# Reading an antibody interface with cytochrome c nitrite reductase

The target is the pentaheme subunit of cytochrome c nitrite reductase from Gammaproteobacteria.

Target sequence: MRTMRWLLTVGFGCLWLMLLSLARADAGVELQRSRDQACLDCHKSHQQGMLGQHARATNPNNGLPVTCTDCHGRPGPRHREGAKDVMRYNDPAFSVEQQNSVCFACHQPEALREAFWPHDVHAATLTCSGCHRLHPDKDRVTMLNDKARVRLCVDCHREQQGNPAFNPASVWPDKERP

Starting antibody Fv, numbered sequentially along each chain: VH: QVQLQESGPGLVKPSETLSLTCTVSGFKIKYGILHWVRQAPGKGLEWLGVIFGRDLTFYNTPFTSRLTISVDTSKNQFSLKLSSVTAADTAVYYCARYEWGTLDHWGQGTLVTVSS VL: EIVLTQSPDFQSVTPKEKVTITCRASQSIGLSLHWYQQKPDQSPKLLIKHANKLESGIPSRFSGSGSGTDFTLTINSLEAEDAATYYCQQSYPLQATFGQGTKLEIK

Predicted structure:
Amino acid sequence: MRTMRWLLTVGFGCLWLMLLSLARADAGVELQRSRDQACLDCHKSHQQGMLGQHARATNPNNGLPVTCTDCHGRPGPRHREGAKDVMRYNDPAFSVEQQNSVCFACHQPEALREAFWPHDVHAATLTCSGCHRLHPDKDRVTMLNDKARVRLCVDCHREQQGNPAFNPASVWPDKERP
Amino acid sequence: QVQLQESGPGLVKPSETLSLTCTVSGFKIKYGILHWVRQAPGKGLEWLGVIFGRDLTFYNTPFTSRLTISVDTSKNQFSLKLSSVTAADTAVYYCARYEWGTLDHWGQGTLVTVSS
Amino acid sequence: EIVLTQSPDFQSVTPKEKVTITCRASQSIGLSLHWYQQKPDQSPKLLIKHANKLESGIPSRFSGSGSGTDFTLTINSLEAEDAATYYCQQSYPLQATFGQGTKLEIK
Repeated sequence: MRTMRWLLTVGFGCLWLMLLSLARADAGVELQRSRDQACLDCHKSHQQGMLGQHARATNPNNGLPVTCTDCHGRPGPRHREGAKDVMRYNDPAFSVEQQNSVCFACHQPEALREAFWPHDVHAATLTCSGCHRLHPDKDRVTMLNDKARVRLCVDCHREQQGNPAFNPASVWPDKERP
Repeated sequence: QVQLQESGPGLVKPSETLSLTCTVSGFKIKYGILHWVRQAPGKGLEWLGVIFGRDLTFYNTPFTSRLTISVDTSKNQFSLKLSSVTAADTAVYYCARYEWGTLDHWGQGTLVTVSS
Repeated sequence: EIVLTQSPDFQSVTPKEKVTITCRASQSIGLSLHWYQQKPDQSPKLLIKHANKLESGIPSRFSGSGSGTDFTLTINSLEAEDAATYYCQQSYPLQATFGQGTKLEIK
């Protein structure tokens, strides 16, 4: 009688602790999902969230997973009324400095130079998003072989010669051509 | 030729909203990046947040619930509102222009005292 | 969060001497460190950008060095007008985090 009662009490206490542990883990996952969920509820093309390497990345500024607002900023109170109050990449309404400074919040220029030296010479003149595509699962500029990469360099520099209206999208559009 | 100047009330009552304006010239405001920084008496510099000339903002974590930074391009003005102020918010408030990592031009600063 | 720790907090110095102020970052920030001078009742003034580049109009007696986590501001021959508080500021990330400051006074 006494040993059975003690076993039931200990078993109940352990079950309670396990349930509390599971509840905290679930709450943590729900809180992370809700930080982006407000954006995804309306932006249907991104229903599964961001794909690719940033989907698994940690923001070095706060130690948390990268969110929509880490790149696009915090929307204002009139956002749902059509206010254009978040960052729009490759939009000429934003300067190269404005767009690239968001990326430099996490990406050190020195590390980018070591990875691929053209980052250093283009940082003030080309947007990061002009070459890189971050929402797709694969960033197509990183998938170029050496020959294709050289051709991209040549095509851009040929088209920019004496052309103050040069737009990198004329050589490297957001979507692949059919 | 870049110029920045802060303005606003020097005295704010506790629990009210602190409201400041930074008037700018010498750069294209819609392409500008502007920071707000404050300095409590006898203390160091504290970053509050940054705004791009197109209303894109990033705030220092402790201030995200109380701070609003905005821009009015037609008036060449950036604005700061800090709600629910206490004596701890007494400081000189600066606006400063960001240039590739640096704050290269600063306003003269404006002292705001939070007192009943 | 990146923390910048300056040393010393305060230094009393003699004119014409060499002065060294250090700034240590809690993690590597490459060259993304900048130095400011603030005189009493004045706004901060940019001295050194990107660890070692002298800002236009700043006297050549000021210099900066370092990379990664350890940075140094040097005043080679101190002048009386250099009595001020000096701040380091990091720009990685976009947030402008400052050190606690180093106050220089003239003996």

All structures and effects on binding here are computed, not measured.

## CDR-L3 and the VH loops

Problem: VH I33 rests against target E97 and Q98, while VL Y92 lies along target C106, H107 and Q108, hydrogen bonding to the C106 backbone. What happens with VH I33L and VL Y92N?

Solution: Predicted binding is reduced, so the starting design remains the parent. The mutant has no reliable pose, leaving the cause unclear.

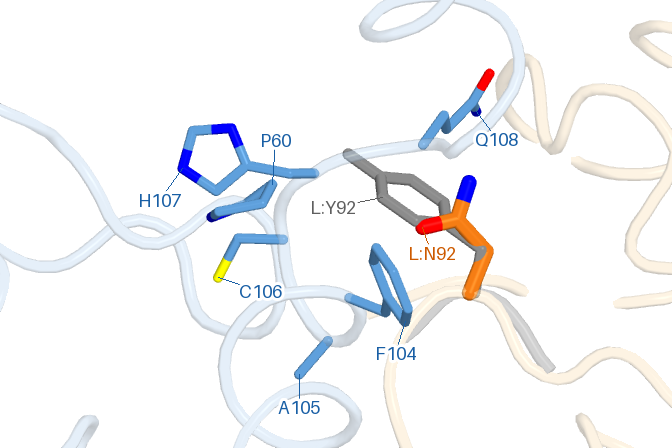
VL Y92N near target C106, H107 and Q108, with the old side chain gray, the new one orange and the target blue. Only one of the repeated predictions is pictured each time, with dashes for its possible hydrogen bonds; the discussion ignores those that don't recur across predictions.

Problem: The backbone of VH K30 hydrogen bonds to target Q98, and VH F58 covers target G73. How do VH K30T and F58M fare?

Solution: The modelled interface deteriorates, and neither is kept. With no dependable placement, contacts cannot explain why.

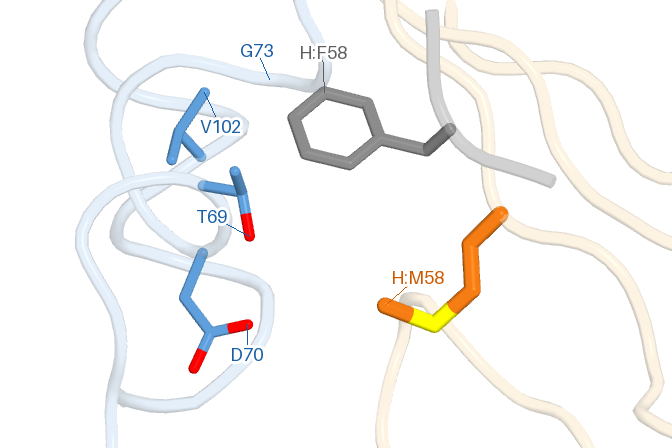
VH F58M with target T69, D70, G73 and V102.

Problem: VH G32 also bonds to target Q98 through its backbone, and VL P93 meets target N61 and A105. What about VH G32Q with VL P93N?

Solution: This is a predicted loss, with an uncertain pose. Glycine and proline both have unusual backbone preferences, so replacing either could reshape a loop.

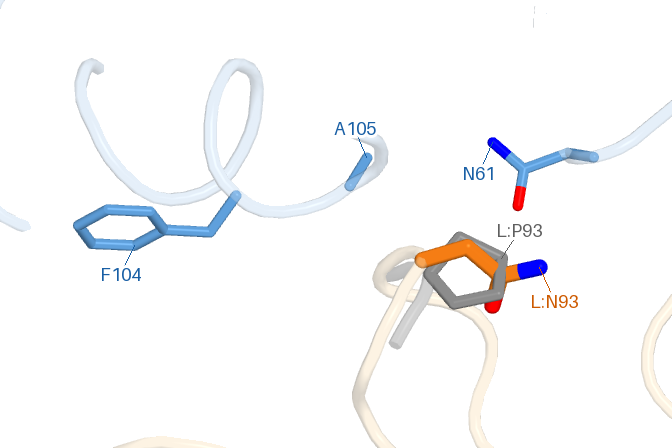
VL P93N with target N61, F104 and A105.

## Around CDR-H2

Problem: VH L56 sits on target G73, V86 and M87, sharing G73 with VH F58. What do VH L56F and F58Q do?

Solution: The modelled interface improves greatly, and this mutant becomes the parent. VH F56 keeps leucine's contacts and adds target H72 and F94. VH Q58 still meets target G73 and hydrogen bonds to the target R74 backbone. Nearby, VH F52 reaches target F94, while VH D55 contacts target K84 and forms a salt bridge with target R88. The broader ring probably fills a largely hydrophobic patch while the amide satisfies exposed backbone, though their contributions cannot be separated.

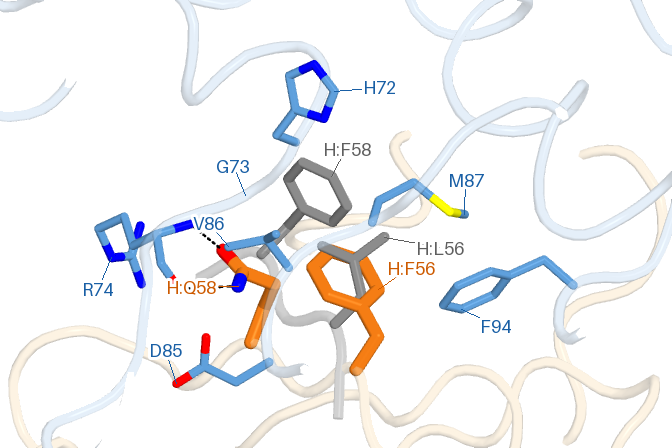
VH L56F and F58Q with target H72, G73, R74, V86, M87 and F94.

Problem: VH Q58 now engages target G73 and R74, and VL L94 leans on target V102. What follows from VH Q58F plus VL L94F?

Solution: A large predicted loss follows. The pose shifts: VL F94 still meets target V102, but VH F58 only grazes target T69, and VH contacts with target K84, F94 and S95 are lost. The missing hydrogen bond or the extra bulk could be responsible.

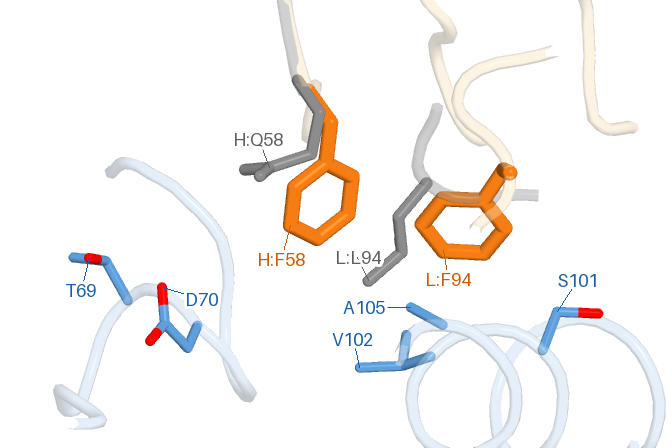
VL L94F and VH Q58F with target T69, D70, S101 and V102.

Problem: VH G32 bonds to target Q98, and VH F56 occupies the patch around target V86, M87 and F94. How does the interface respond to VH G32S and F56R?

Solution: Predicted binding is sharply reduced, and no trustworthy pose emerges. A charge may suit this greasy patch poorly, although serine could also disturb CDR-H1.

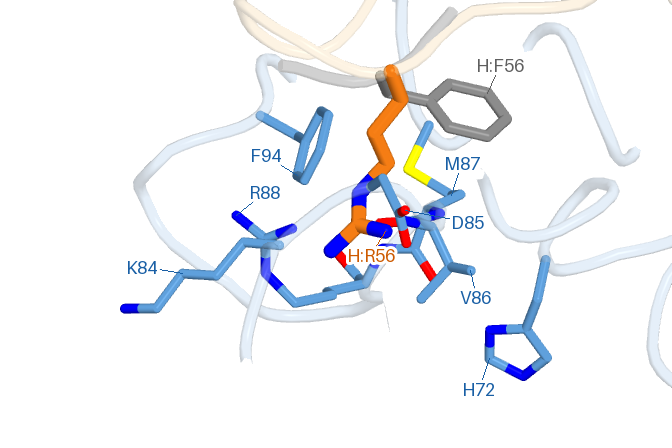
VH F56R with target H72, V86, M87, R88 and F94.

Problem: VH D55 contacts target K84 and pairs with target R88, while VL L31 skims target Q108 and E110. What is the effect of VH D55E and VL L31S?

Solution: The pair is predicted to be very harmful. VH E55 merely brushes target D85, and VL S31 has no stable contact. VH F52 also loses target F94, and VL L94 loses target V102. Keeping the negative charge apparently does not guarantee the same geometry.

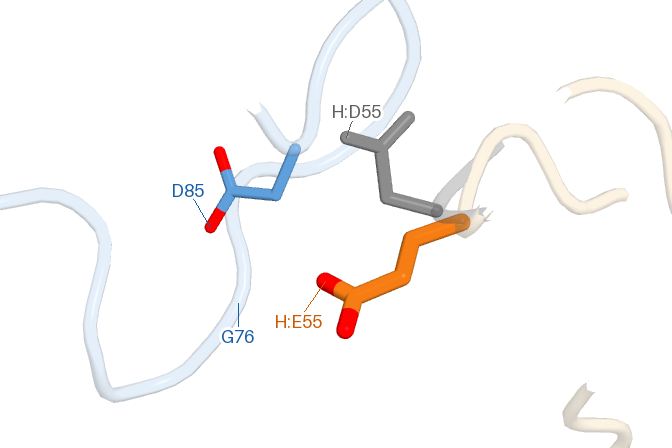
VH D55E with target G76 and D85.

## CDR-H1 and its neighbours

Problem: VH Y31 rests on target S95 and bonds to it through its backbone, while VH Y98 lightly touches target E97 and S101. Where do VH Y31H and Y98E lead?

Solution: The modelled interface deteriorates markedly. VH H31 only skims target S95 and Q98, and VL Q90 loses its bond to target N61, although VL P93 gains target A105. VH E98 stays near target E97, where like charges may repel.

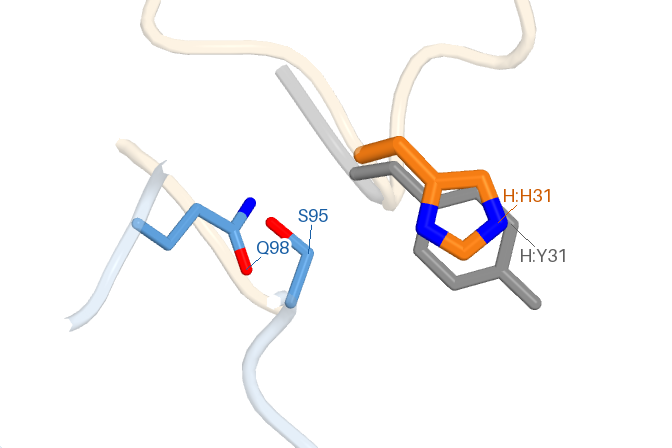
VH Y31H with target S95 and Q98.

Problem: Return to VH G32, bonded to target Q98, and VH F56, set against target V86, M87 and F94. What if VH G32S accompanies F56K?

Solution: The predicted loss is large, and the mutant cannot be placed reliably. Lysine may share arginine's mismatch with the patch, but both mutants carry VH G32S, so the charge is never tested alone.

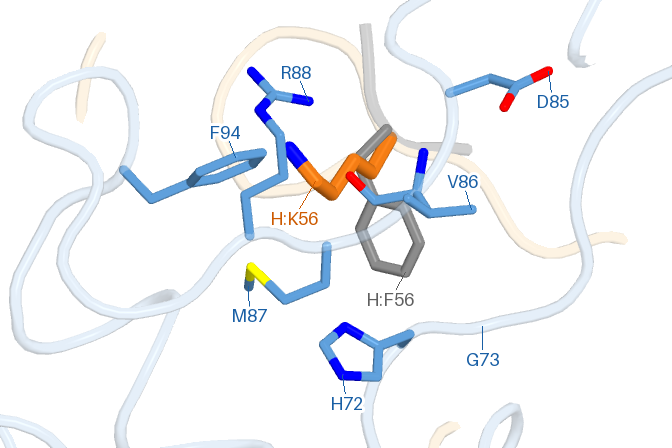
VH F56K with target H72, G73, V86, M87 and F94.

Problem: VH K30 and Y31 use their backbones to bond to target Q98 and S95, respectively. What comes of VH K30I and Y31E?

Solution: Predicted binding is improved, and both mutations join the parent. VH I30 keeps its bond, while VH E31 retains target S95 and adds a backbone bond to target Q98. The new side chains may help by seating the loop's backbone better.

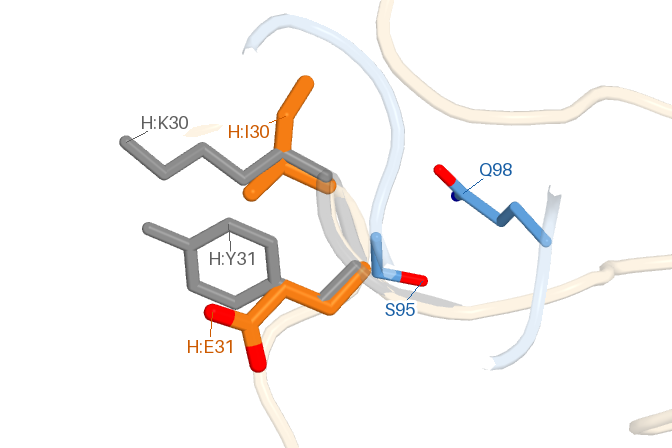
VH Y31E and K30I with target S95 and Q98.

## Across the VH and VL loops

Problem: In this parent, VH D55 lies against target K84, and VH T57 grazes target R74. How do VH D55M and T57E perform?

Solution: They are predicted to be strongly harmful. VH M55 only brushes target K84 and D85, and VH E57 forms no salt bridge with target R74. Packing against target F94 and V102 also suffers, suggesting a disturbance that spreads beyond the mutated residues.

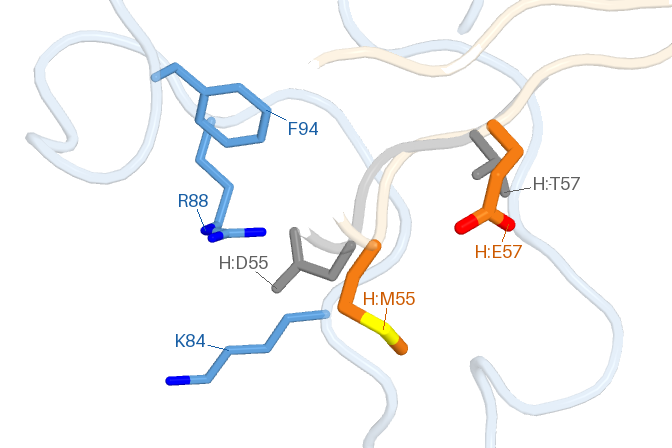
VH D55M and T57E with target K84, R88 and F94.

Problem: VH Y98 sits at the fringe of target E97 and S101, and VL Q90 hydrogen bonds to target N61. What happens with VH Y98R and VL Q90T?

Solution: Predicted binding is greatly reduced. VH R98 scarcely reaches target E97 despite its opposite charge, and VL T90, perhaps too short, makes no lasting contact. VH Q58 and Y59 also lose their bonds to target R74.

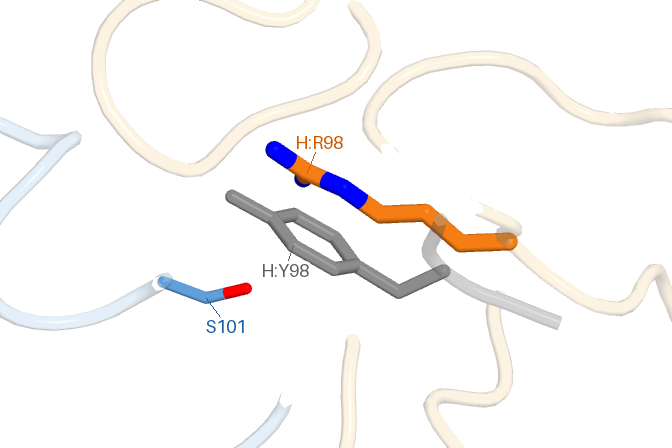
VH Y98R with target S101.

Problem: The VH I30 backbone bonds to target Q98, and VL Y92 now rests on target A105. What do VH I30V and VL Y92K bring?

Solution: They bring a large predicted loss. VH V30 keeps the bond, but VL K92 meets target Q108 instead. VH E31 loses target S95, and VH F52 loses target F94. Tyrosine may help orient the Fv, though the valine's role cannot be excluded.

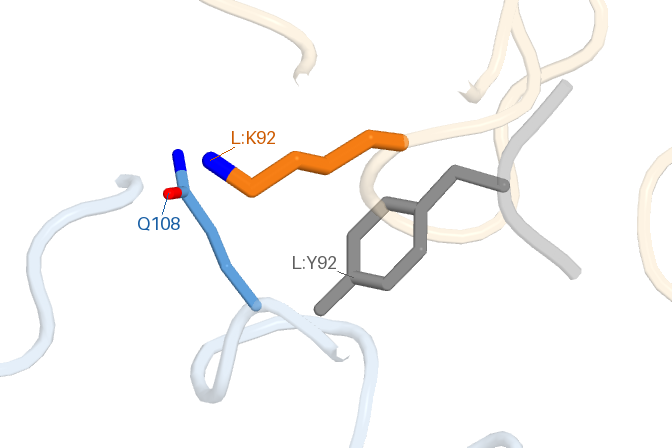
VL Y92K with target Q108.

Problem: VH F52 nestles against target M87, F94 and Q98, with VH D55 on target K84. What about VH F52G and D55E?

Solution: The modelled interface deteriorates severely, leaving no credible pose. Glycine removes the entire side chain, plausibly opening a gap and loosening the loop.

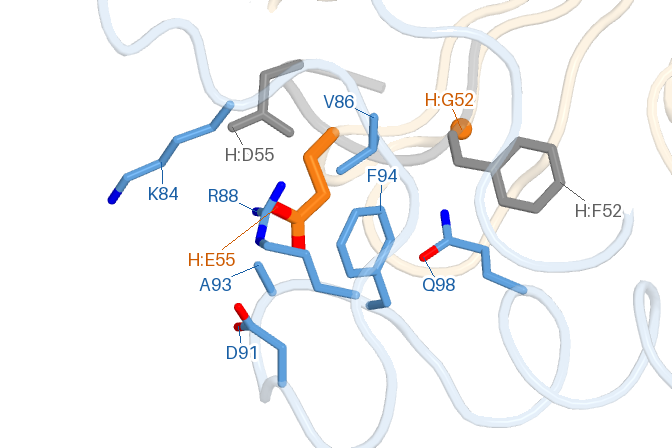
VH D55E and F52G with target K84, R88, F94 and Q98.

Problem: VL I29 makes glancing contact with target P60 and N61, and VL Q90 bonds to the latter. How do VL I29N and Q90L fare?

Solution: Predicted binding is much reduced, and the pose is unresolved. Leucine cannot make glutamine's side-chain hydrogen bond, which may matter, as may the added polarity in CDR-L1.

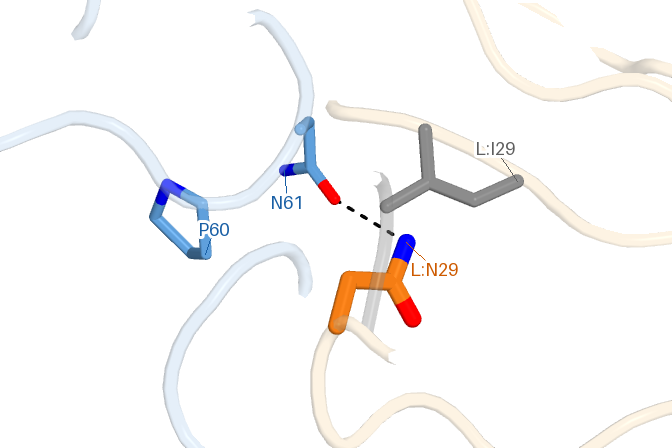
VL I29N with target P60 and N61.

## The CDR-H1 and CDR-H2 face

Problem: VH E31 bonds to target S95 and Q98, while VH Q58 touches target G73 and bonds to target R74. What results from VH E31Y and Q58L?

Solution: The result is a large predicted loss, without a dependable pose. Tyrosine served at VH 31 in earlier parents, so suspicion falls more on losing the VH Q58 amide, though that change is not isolated.

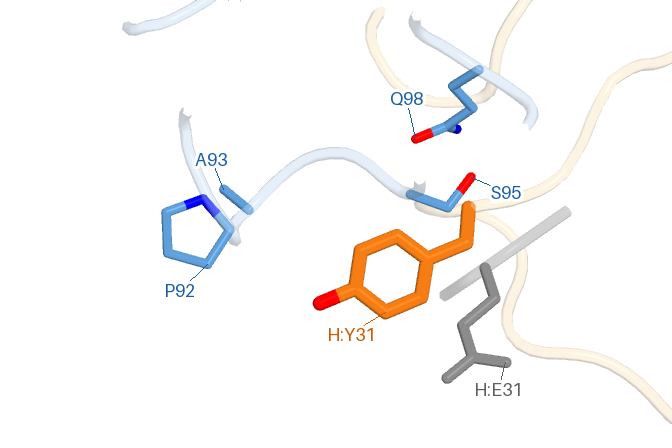
VH E31Y with target P92, A93, S95 and Q98.

Problem: VH F52 contacts target M87, F94 and Q98, and VH D55 contacts target K84. What do VH F52M and D55E do?

Solution: Predicted binding is essentially unchanged, and the parent stays. VH M52 keeps target M87 and Q98 but not F94. VH E55 rests on target K84 and bonds to its backbone, while VL Q90 gains a bond to the target N61 backbone. This mutant differs from the VH F52G mutant only at position 52, suggesting that hydrophobic bulk matters there.

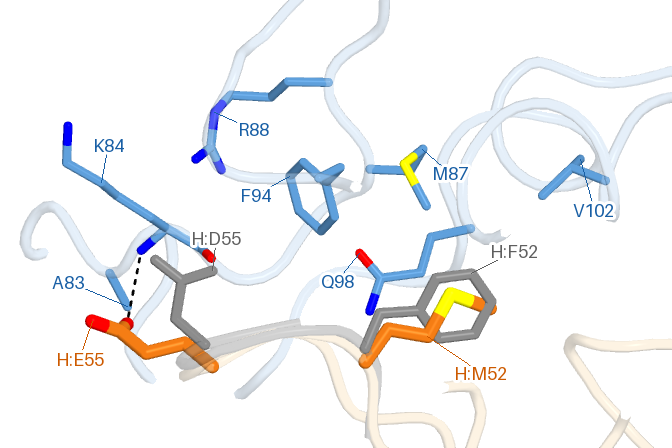
VH F52M and D55E with target K84, M87, F94 and Q98.

## What this target wants

The best design carries VH K30I, Y31E, L56F and F58Q. Its predicted binding is greatly improved over the start, and its interface is modelled with moderate confidence.

Final sequence: VH: QVQLQESGPGLVKPSETLSLTCTVSGFKIIEGILHWVRQAPGKGLEWLGVIFGRDFTQYNTPFTSRLTISVDTSKNQFSLKLSSVTAADTAVYYCARYEWGTLDHWGQGTLVTVSS VL: EIVLTQSPDFQSVTPKEKVTITCRASQSIGLSLHWYQQKPDQSPKLLIKHANKLESGIPSRFSGSGSGTDFTLTINSLEAEDAATYYCQQSYPLQATFGQGTKLEIK

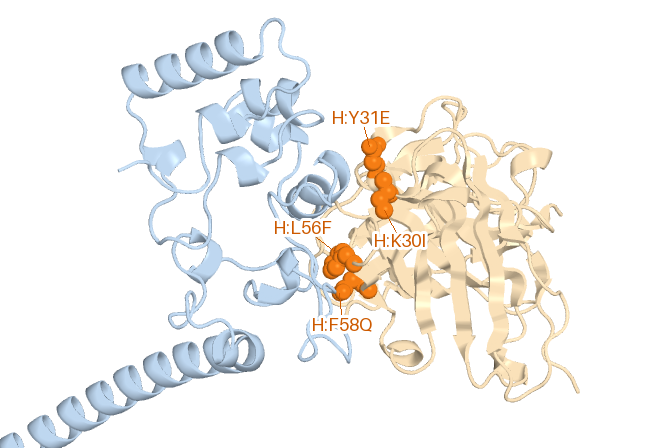
The whole final complex, with the target pale blue, the binder pale orange and side chains that differ from the start as orange spheres.

The predictions favor a hydrophobic CDR-H2 core against target V86, M87 and F94: phenylalanine at VH 56, supported by phenylalanine or methionine at VH 52. Beside it, they favor glutamine at VH 58 to bond with the target R74 backbone, and aspartate at VH 55, where glutamate is tolerated in only one combination.

CDR-H1 holds target S95 and Q98 mainly through its backbone, with VH I30, E31, G32 and I33 the preferred set. In CDR-H3, VH R97 pairs with target E97, and VH W100 lies against target F104 and A124, though neither is varied. On the VL side, the models favor Q90 bonding to target N61, Y92 on target A105, and P93 and L94 on target V102, alongside an untested salt bridge from VL K53 to target E110.

The predictions disfavor positive charge at VH 56, glycine at VH 52, nonpolar residues at VH 58, either charge at VH 98, and replacing VH G32, VL Q90 or VL Y92. Because every mutant changes two positions, these preferences remain inferences.